# Interface mutations in a nanobody designed against an XRE-family regulator

Target, an XRE-family transcriptional regulator from Burkholderiaceae (possibly a single domain of it): MERHNRCFGRVLRRLRRDMHLSQKDLAVHAGVDRTYISLLELGRRSPTLESIVALAAALKIPLSRLFAELEVEIARDVD

Starting binder, a 125-residue nanobody (VHH): QVQLVESGGGVVQTGDSLMLSCTVSGHTYFILLLGWFRQTPRKQREFVAAIKTSDNSTIYGNSVKGRFTVSRDNAKNMVYLRMNSLKPEDTAVYFCAVRAGLKGPLTYEEAYLYWGQGTQVTVSS

Predicted structure:
Amino acid sequence: MERHNRCFGRVLRRLRRDMHLSQKDLAVHAGVDRTYISLLELGRRSPTLESIVALAAALKIPLSRLFAELEVEIARDVD
Amino acid sequence: QVQLVESGGGVVQTGDSLMLSCTVSGHTYFILLLGWFRQTPRKQREFVAAIKTSDNSTIYGNSVKGRFTVSRDNAKNMVYLRMNSLKPEDTAVYFCAVRAGLKGPLTYEEAYLYWGQGTQVTVSS
């Protein structure tokens, strides 16, 4: 449970930083609170499906790529 | 991955009506709001109108309320802006835009992820 949230948080942070977006910028683009982005990136919140769709749109990537990044991150995570 | 193309602009007289269209294509599943903005050379981009995809509810800027109507045809992936009682002050390049979220002001242009290239509307005296 927490393992997948941590993996998602690392993927989200990496993709956000690759686009040179602050947590505030991503929150504006995805239509969520900045605090929610912070909790997701720390692995302290499980993302909702609606937020995953909105985050992928804000990062300008297809959902399939977001989940491919997540699969790779989970495969690398030994905890 | 979303493409927006505006059409229907032109030169009209004060008091005329005109309808703008925006074709929305590509990966559109994330779109919660489709909006219209306008730009004159001397001013920042101004919010005109928007329509929510969930229930087709509409929002209008104060300067166009009562004169402009936004609508959509979901089957054709089209959004429209019907402009009535046009004034010289309505002269601008009109842009359609889309956003993924509804939190915060719906007029906040920075929340819109994809933009069309615009269509010119000129209203003569």
């Amino acid at each position: 449970m927490e393992r997948h949230n941590r993996c998602f948080g690392r993927v989200l942070r990496r993709l956000r930083r690759d686009m040179h977006l602050s947590q505030k910028d991503l929150a504006v683009h995805a239509g969520v609170d900045r605090t929610y982005i912070s909790l997701l990136e720390l692995g302290r919140r499980s993302p909702t499906l609606e937020s995953i769709v909105a985050l992928a749109a804000a990062l300008k990537i297809p959902l399939s790529r977001l989940f491919a990044e997540l699969e790779v991150e989970i495969a690398r995570d030994v905890d | 991955q979303v493409q927006l193309v505006e059409s229907g602009g032109g030169v009209v007289q004060t008091g005329d009506s005109l309808m703008l269209s925006c074709t929305v294509s590509g990966h559109t599943y994330f779109i919660l709001l489709l909006g219209w903005f306008r730009q004159t050379p001397r001013k920042q981009r101004e919010f005109v109108a928007a329509i929510k995809t969930s229930d087709n509810s509409t929002i209008y800027g104060n300067s166009v309320k009562g004169r402009f109507t936004v609508s959509r045809d979901n089957a054709k992936n089209m959004v429209y802006l019907r402009m009535n009682s046009l004034k010289p002050e309505d002269t601008a390049v009109y842009f359609c835009a889309v956003r993924a979220g509804l939190k915060g002001p719906l007029t906040y242009e920075e929340a819109y992820l994809y933009w069309g290239q615009g269509t010119q509307v000129t209203v003569s005296s």

The site comprised target residues Val28 to Asp33, where a helix runs into a loop, together with helical Glu50, Val53, Ala54, Ala57, Ala58 and Leu63 and the loop from Lys60 to Pro62. The starting nanobody reached it through CDR1 and CDR3. Residues are numbered sequentially along each chain, not by an antibody scheme.

Every structure and effect reported here was computed by prediction, not measured. Each candidate was made from, and compared with, the best design so far, called the incumbent.

## 1. Tyr29Phe and Phe30Asn

After Tyr29Phe and Phe30Asn, predicted affinity for the target was much lower. In the incumbent, these CDR1 rings lay against target Val53 and Leu63 (Tyr29) and Ala57 (Phe30). The candidate could not be placed reliably on the target. Putting a polar amide beside alanine may have cost hydrophobic contact, but the loss of the tyrosine hydroxyl could also have mattered.

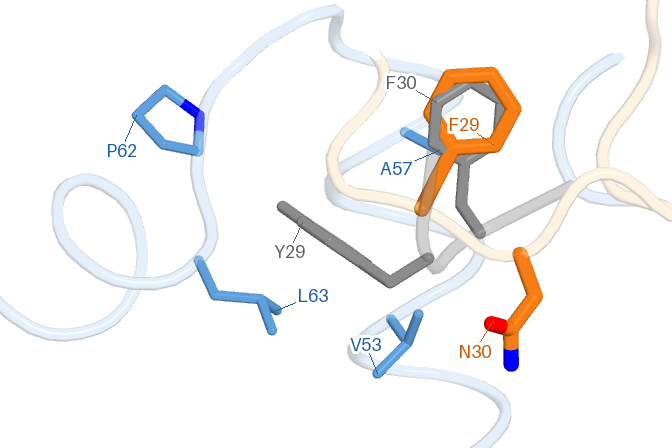
Tyr29Phe and Phe30Asn with target Val53, Ala57, Pro62 and Leu63; old side chains are gray, new ones orange and target residues blue. In every panel, a dashed line is a polar contact in that particular model; some don't hold up in repeat predictions, and the text doesn't count them.

## 2. Gly101Ile and Leu113Arg

In the Gly101Ile/Leu113Arg variant, modelled recognition of the target was far poorer. In CDR3, Gly101 had grazed target His29, Ala30 and Gly31, while Leu113 rested on His29, Ala57 and Ala58 and hydrogen-bonded through its backbone to Lys60. No dependable complex emerged. Either added bulk at 101 or a positive charge near the target's alanines and lysine could have been responsible.

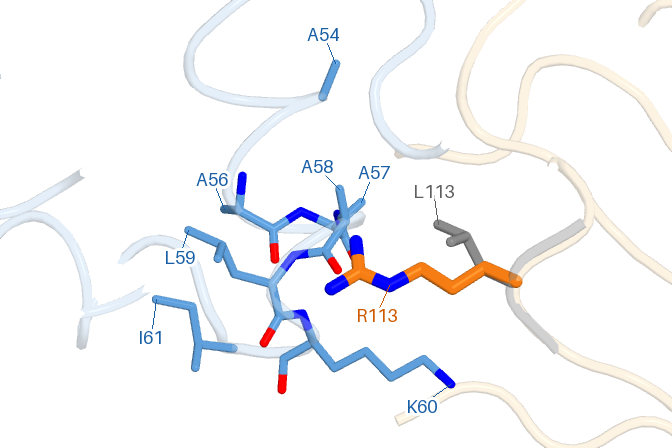
Leu113Arg, laid onto the earlier design's pose, with target Ala54, Ala57, Ala58 and Lys60.

## 3. Tyr29Ile and Ala100Thr

Tyr29Ile and Ala100Thr were introduced together, and the predicted outcome for binding was a steep decline. Tyr29 had covered target Val53 and Leu63, and Ala100 in CDR3 had lightly touched His29, Ala54 and Ala57. The new binding geometry was uncertain. Isoleucine may have lacked the ring's reach, or branched threonine may have crowded the target helices.

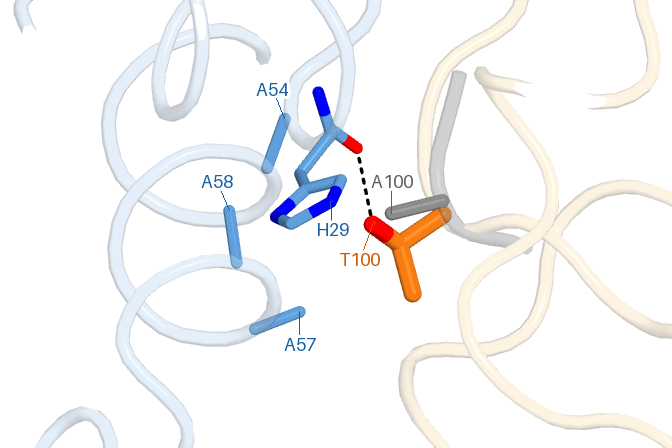
Ala100Thr with target His29, Ala54, Ala57 and Ala58.

## 4. Gly101Ser and Leu113Trp

Checked in silico, Gly101Ser with Leu113Trp looked like a downgrade. Serine added a side chain close to target Ala30 and Gly31, and tryptophan put a large, rigid ring where leucine had met His29, Ala57 and Ala58. Both changes might have demanded more room than was available, although the model settled on no arrangement that could show this.

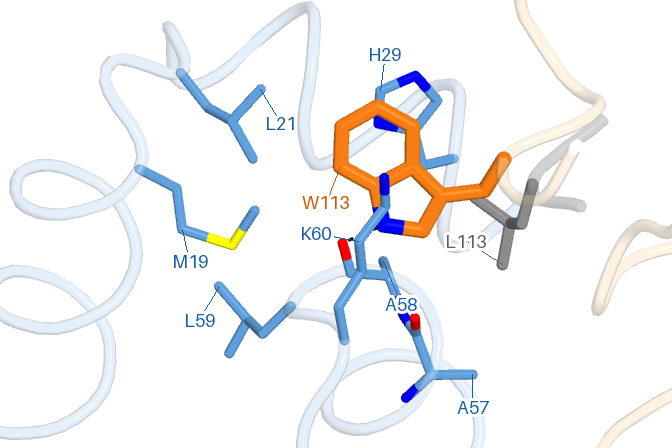
Leu113Trp with target Met19, Leu21, His29, Ala57, Ala58 and Lys60.

## 5. Ala100Thr and Tyr114Ile

After Ala100Thr and Tyr114Ile, computed affinity fell sharply. Tyr114 in CDR3 had leaned on target Lys60, a suitable pairing because an aromatic face can lie along lysine's hydrocarbon stem. Contacts in the candidate could not be assigned. Ala100Thr had now appeared in two unfavorable pairs, which cast suspicion on it without clearing either partner.

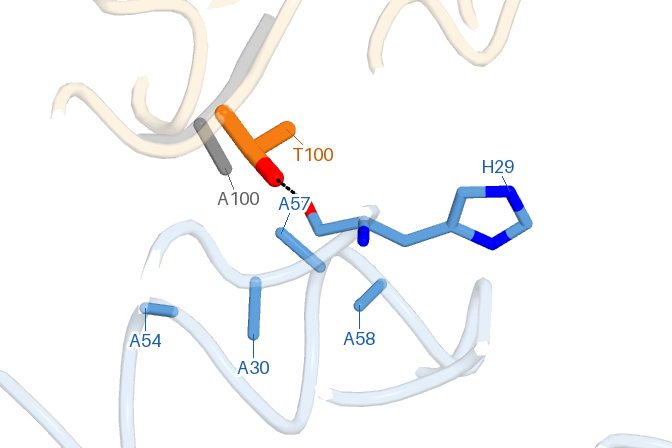
Ala100Thr with target His29, Ala30, Ala54, Ala57 and Ala58.

## 6. Leu113Ser

In the Leu113Ser variant, predicted recognition was much weaker. The complex became ill-defined after this mutation alone. Serine could in principle have kept the backbone hydrogen bond to target Lys60, but it is too short and polar to replace leucine against His29, Ala57 and Ala58. Nonpolar side-chain contact therefore appeared important here.

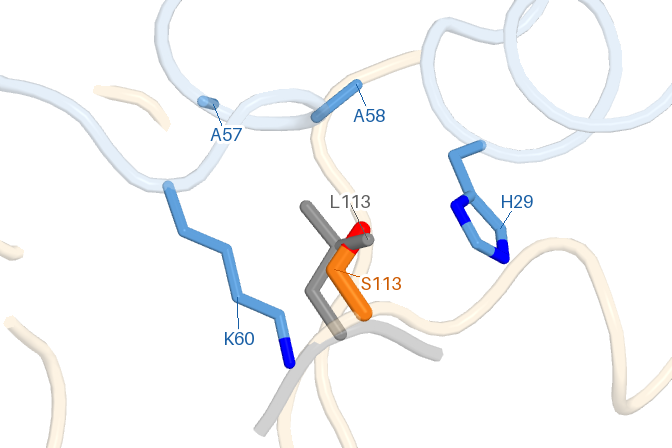
Leu113Ser with target His29, Ala57, Ala58 and Lys60.

## 7. Phe30Ile and Tyr108Leu

The binder received Phe30Ile and Tyr108Leu, and modelled binding declined. Phe30 had contacted target Ala57, and Tyr108 in CDR3 had contacted Val28. Both replacements were hydrophobic, yet no trustworthy placement was found. Ring shape or reach may thus have mattered at one or both positions.

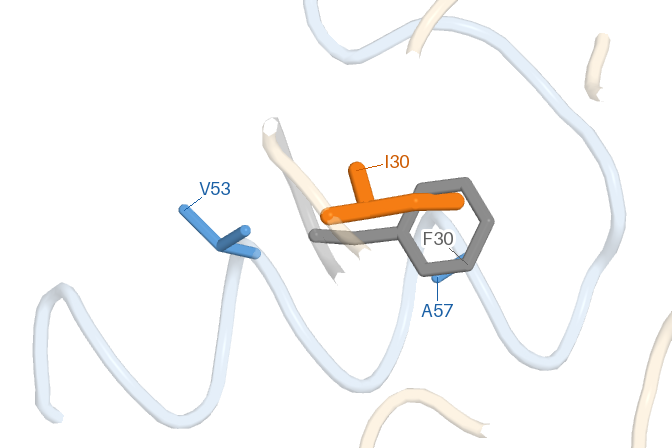
Phe30Ile with target Val53 and Ala57.

## 8. Tyr108Ile and Ala111Asp

Evaluated computationally, Tyr108Ile with Ala111Asp appeared to be a major step down. The pair removed the ring from target Val28 and placed a carboxylate at CDR3 position 111, where alanine had skimmed Val28 and His29. The candidate's orientation was unresolved. Reduced packing and the cost of shielding a charge from water were both plausible causes.

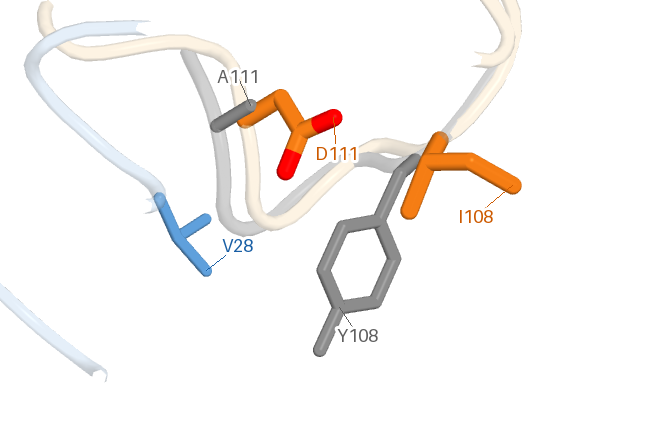
Ala111Asp and Tyr108Ile with target Val28.

## 9. Leu113Ile and Tyr114Pro

After Leu113Ile and Tyr114Pro, the expected affinity was far lower. Isoleucine preserved hydrophobic character opposite target His29 and Ala57. Proline was the more drastic change, removing the ring beside target Lys60 and constraining the main chain next to the hydrogen bond from binder position 113. It was the likelier cause, but this was not isolated, and no credible complex was obtained.

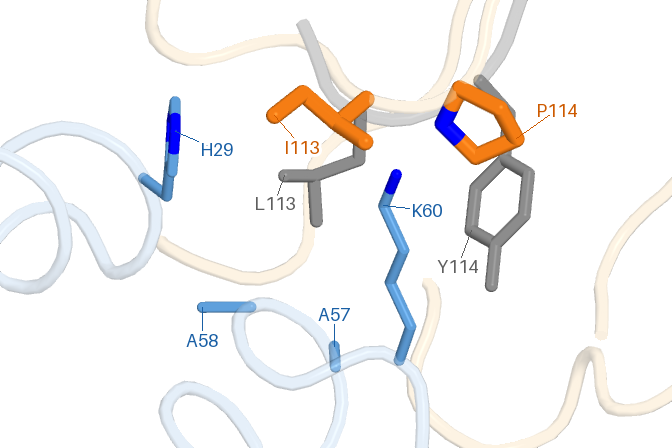
Leu113Ile and Tyr114Pro with target His29, Ala57, Ala58 and Lys60.

## 10. Ala100Ile

In the Ala100Ile variant, computed recognition was poorer. Alanine had only brushed target His29, Ala54 and Ala57, which might have suggested a gap to fill, but isoleucine left the binder without a clear placement. Together with the threonine candidates, this suggested that position 100 had little room for a branched side chain.

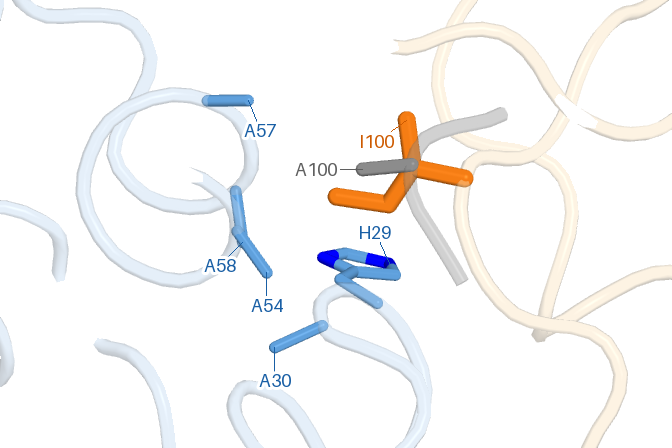
Ala100Ile with target His29, Ala30, Ala54, Ala57 and Ala58.

## 11. Lys103Phe

Lys103Phe was introduced into CDR3, and the predicted outcome for binding was an improvement. Lysine had lain along target Gly31, Val32 and Asp33, forming a salt bridge with Asp33. Phenylalanine gave up that bridge, retained packing on Val32 and Asp33, and made a main-chain hydrogen bond with Gly31. Further backbone-to-backbone bonds appeared from binder Gly101 to target Ala30 and from binder Leu102 to target Gly31.

The ring may have seated CDR3 more closely along the target loop, outweighing a charge pair that was probably exposed to water. This candidate became the incumbent.

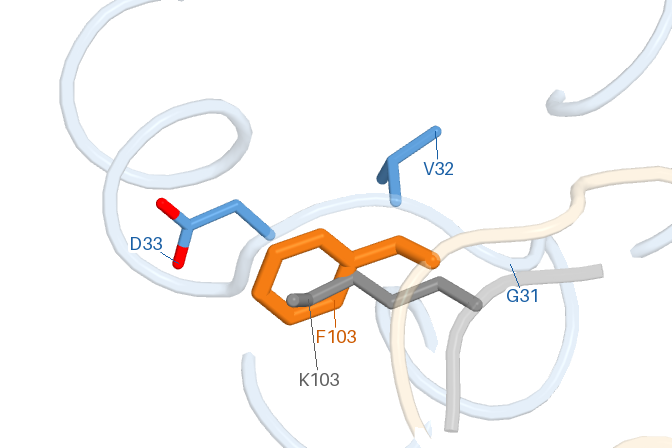
Lys103Phe with target Gly31, Val32 and Asp33.

## 12. Leu113Tyr

Tested in silico on the Phe103 incumbent, Leu113Tyr looked like a severe downgrade. Leucine's contacts with target His29, Ala57, Ala58 and Lys60 gave way to an indeterminate complex. Along with the serine result, this suggested that the surface preferred a medium-sized aliphatic group to either a small polar one or a long aromatic one.

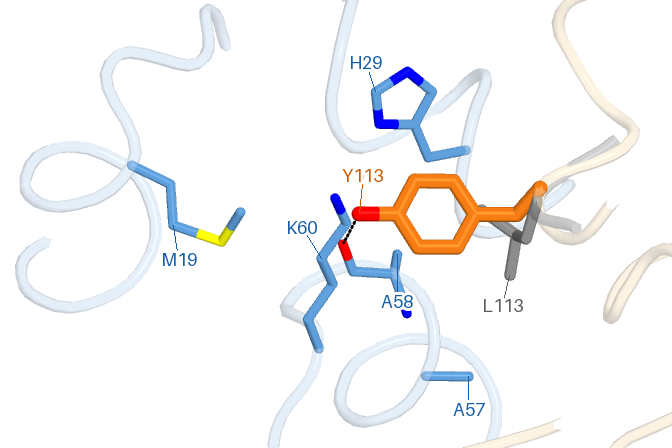
Leu113Tyr with target Met19, His29, Ala57, Ala58 and Lys60.

## 13. Leu102Gly

After Leu102Gly, modelled affinity was lower. The main-chain hydrogen bond from this CDR3 position to target Gly31 was present both before and after, so the contacts did not explain the decline. Glycine may have made the loop more flexible and costlier to order on binding.

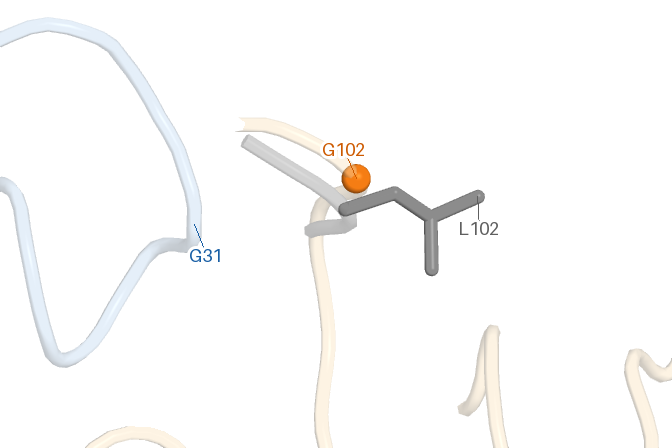
Leu102Gly with target Gly31.

## 14. Leu32Lys and Leu113Ile

In the Leu32Lys/Leu113Ile variant, predicted recognition was far better. Leu32 in CDR1 had made only marginal contact with target Glu50, whereas lysine formed a salt bridge with it. Ile113 kept the packing on target His29 and Ala57 and the backbone bond to Lys60, but no longer rested on Ala58. Binder framework residue Gln1 gained contact with target Ile61.

The new charge pair was the most evident explanation, although neither mutation was tested alone. Isoleucine was evidently compatible with position 113, which pointed further toward proline as the problem in candidate 9. Both mutations joined Phe103 in the new incumbent.

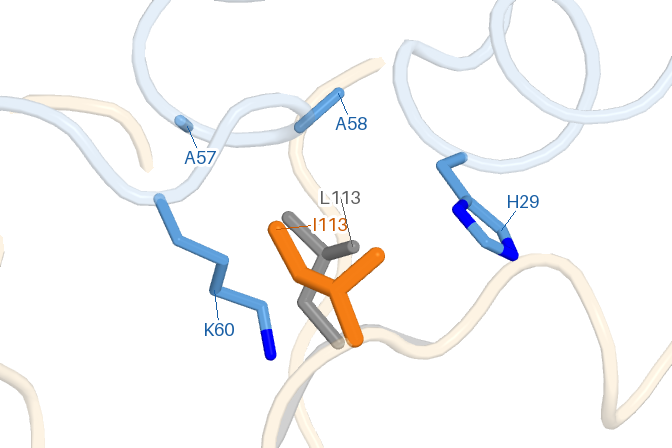
Leu113Ile with target His29, Ala57, Ala58 and Lys60.

## 15. Tyr29Asp

Tyr29Asp was applied to the incumbent, and computed binding deteriorated greatly. Tyrosine had packed against target Val53 and Leu63, but aspartate held no lasting contact with the target. Binder Gln1 also lost its contact with Ile61. A short, charged side chain presumably could not cover this hydrophobic patch.

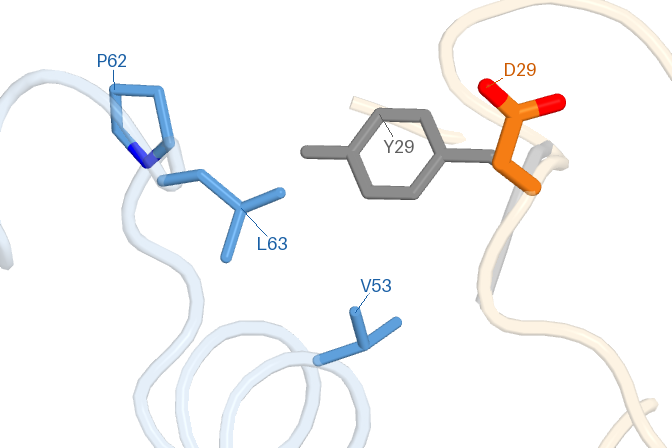
Tyr29Asp with target Val53, Pro62 and Leu63.

## 16. Gly101Gln

Assessed by computation, Gly101Gln appeared to be a large setback. Glutamine hydrogen-bonded to the backbone of target Val28 and packed on Ala30 and Gly31, in place of glycine's main-chain bond with Ala30. Binder Gln1 gained contact with target Pro62, and binder Glu110 gained a backbone hydrogen bond to His29.

However, binder Phe103 lost its backbone bond with target Gly31, Ala100 its packing on Ala54, and Gln1 its bond to the Lys60 backbone. The added side chain seemed to have displaced CDR3, at a cost the new contacts did not repay.

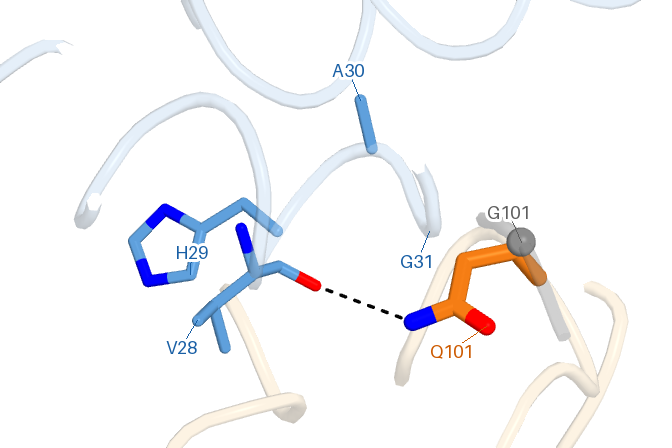
Gly101Gln with target Val28, His29, Ala30 and Gly31.

## 17. Gly101Ser and Tyr108Val

After Gly101Ser and Tyr108Val, predicted affinity dropped steeply. Serine only grazed target Ala30 and Gly31, without glycine's backbone bond, and valine failed to hold tyrosine's contact with Val28. Binder Phe103 again lost its bond with Gly31, and Gln1 lost both its bond to Lys60 and its packing on Ile61.

New contacts, from binder Tyr29 to the target Leu63 backbone and from Ile113 to Lys60, did not compensate. The resemblance to Gly101Gln suggested that even a small side chain at 101 disturbed the loop, though the shortened residue at 108 may have shared the blame.

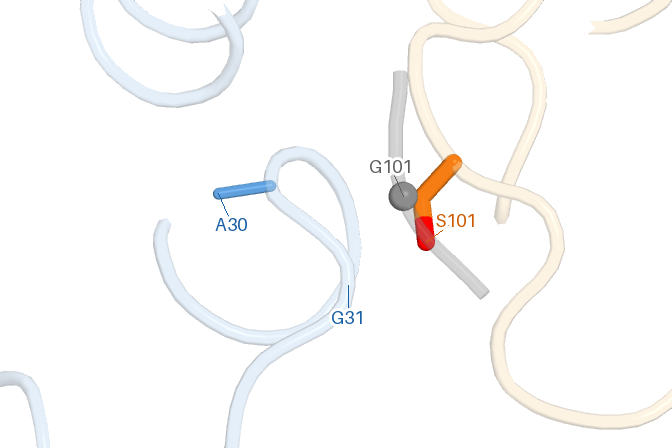
Gly101Ser with target Ala30 and Gly31.

## Final design

The best design overall was candidate 14, carrying Leu32Lys, Lys103Phe and Leu113Ile. It was predicted to bind far better than the starting nanobody, and its modelled interface was of moderate confidence.

Final sequence: QVQLVESGGGVVQTGDSLMLSCTVSGHTYFIKLLGWFRQTPRKQREFVAAIKTSDNSTIYGNSVKGRFTVSRDNAKNMVYLRMNSLKPEDTAVYFCAVRAGLFGPLTYEEAYIYWGQGTQVTVSS

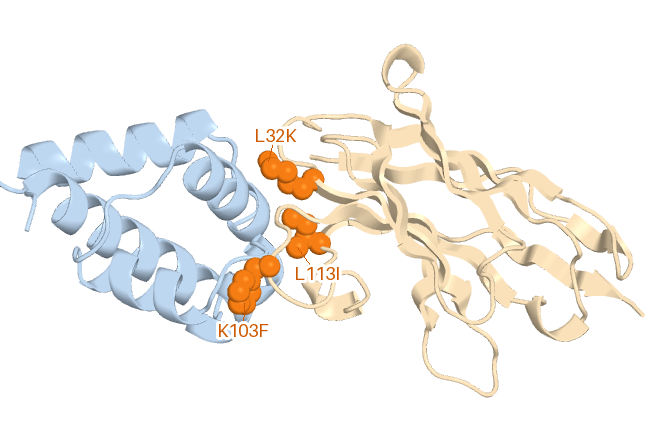
The final complex, with the target pale blue, the binder pale orange and the side chains changed by Leu32Lys, Lys103Phe and Leu113Ile as orange spheres.

## What the predictions favored

The predictions favored a CDR3 backbone, at binder positions 101 to 103, hydrogen-bonded to target Ala30 and Gly31. This went with small residues at 100 and 101 (alanine and glycine), leucine over glycine at 102, and phenylalanine over lysine at 103, against target Val32 and Asp33.

On the target helices, they favored leucine or isoleucine at binder position 113, facing His29 and Ala57 with a backbone bond to Lys60, and tyrosine at 29, over Val53 and Leu63. Lysine at 32, paired with target Glu50, was favored in combination with Ile113. The binder's rings at 30, 108 and 114, against target Ala57, Val28 and Lys60 respectively, were best retained, although each was changed only alongside another mutation.

The changes to avoid, on these predictions, were added bulk at binder positions 100 or 101, glycine at 102, a small polar or large aromatic residue at 113, aspartate at 29, and probably proline at 114.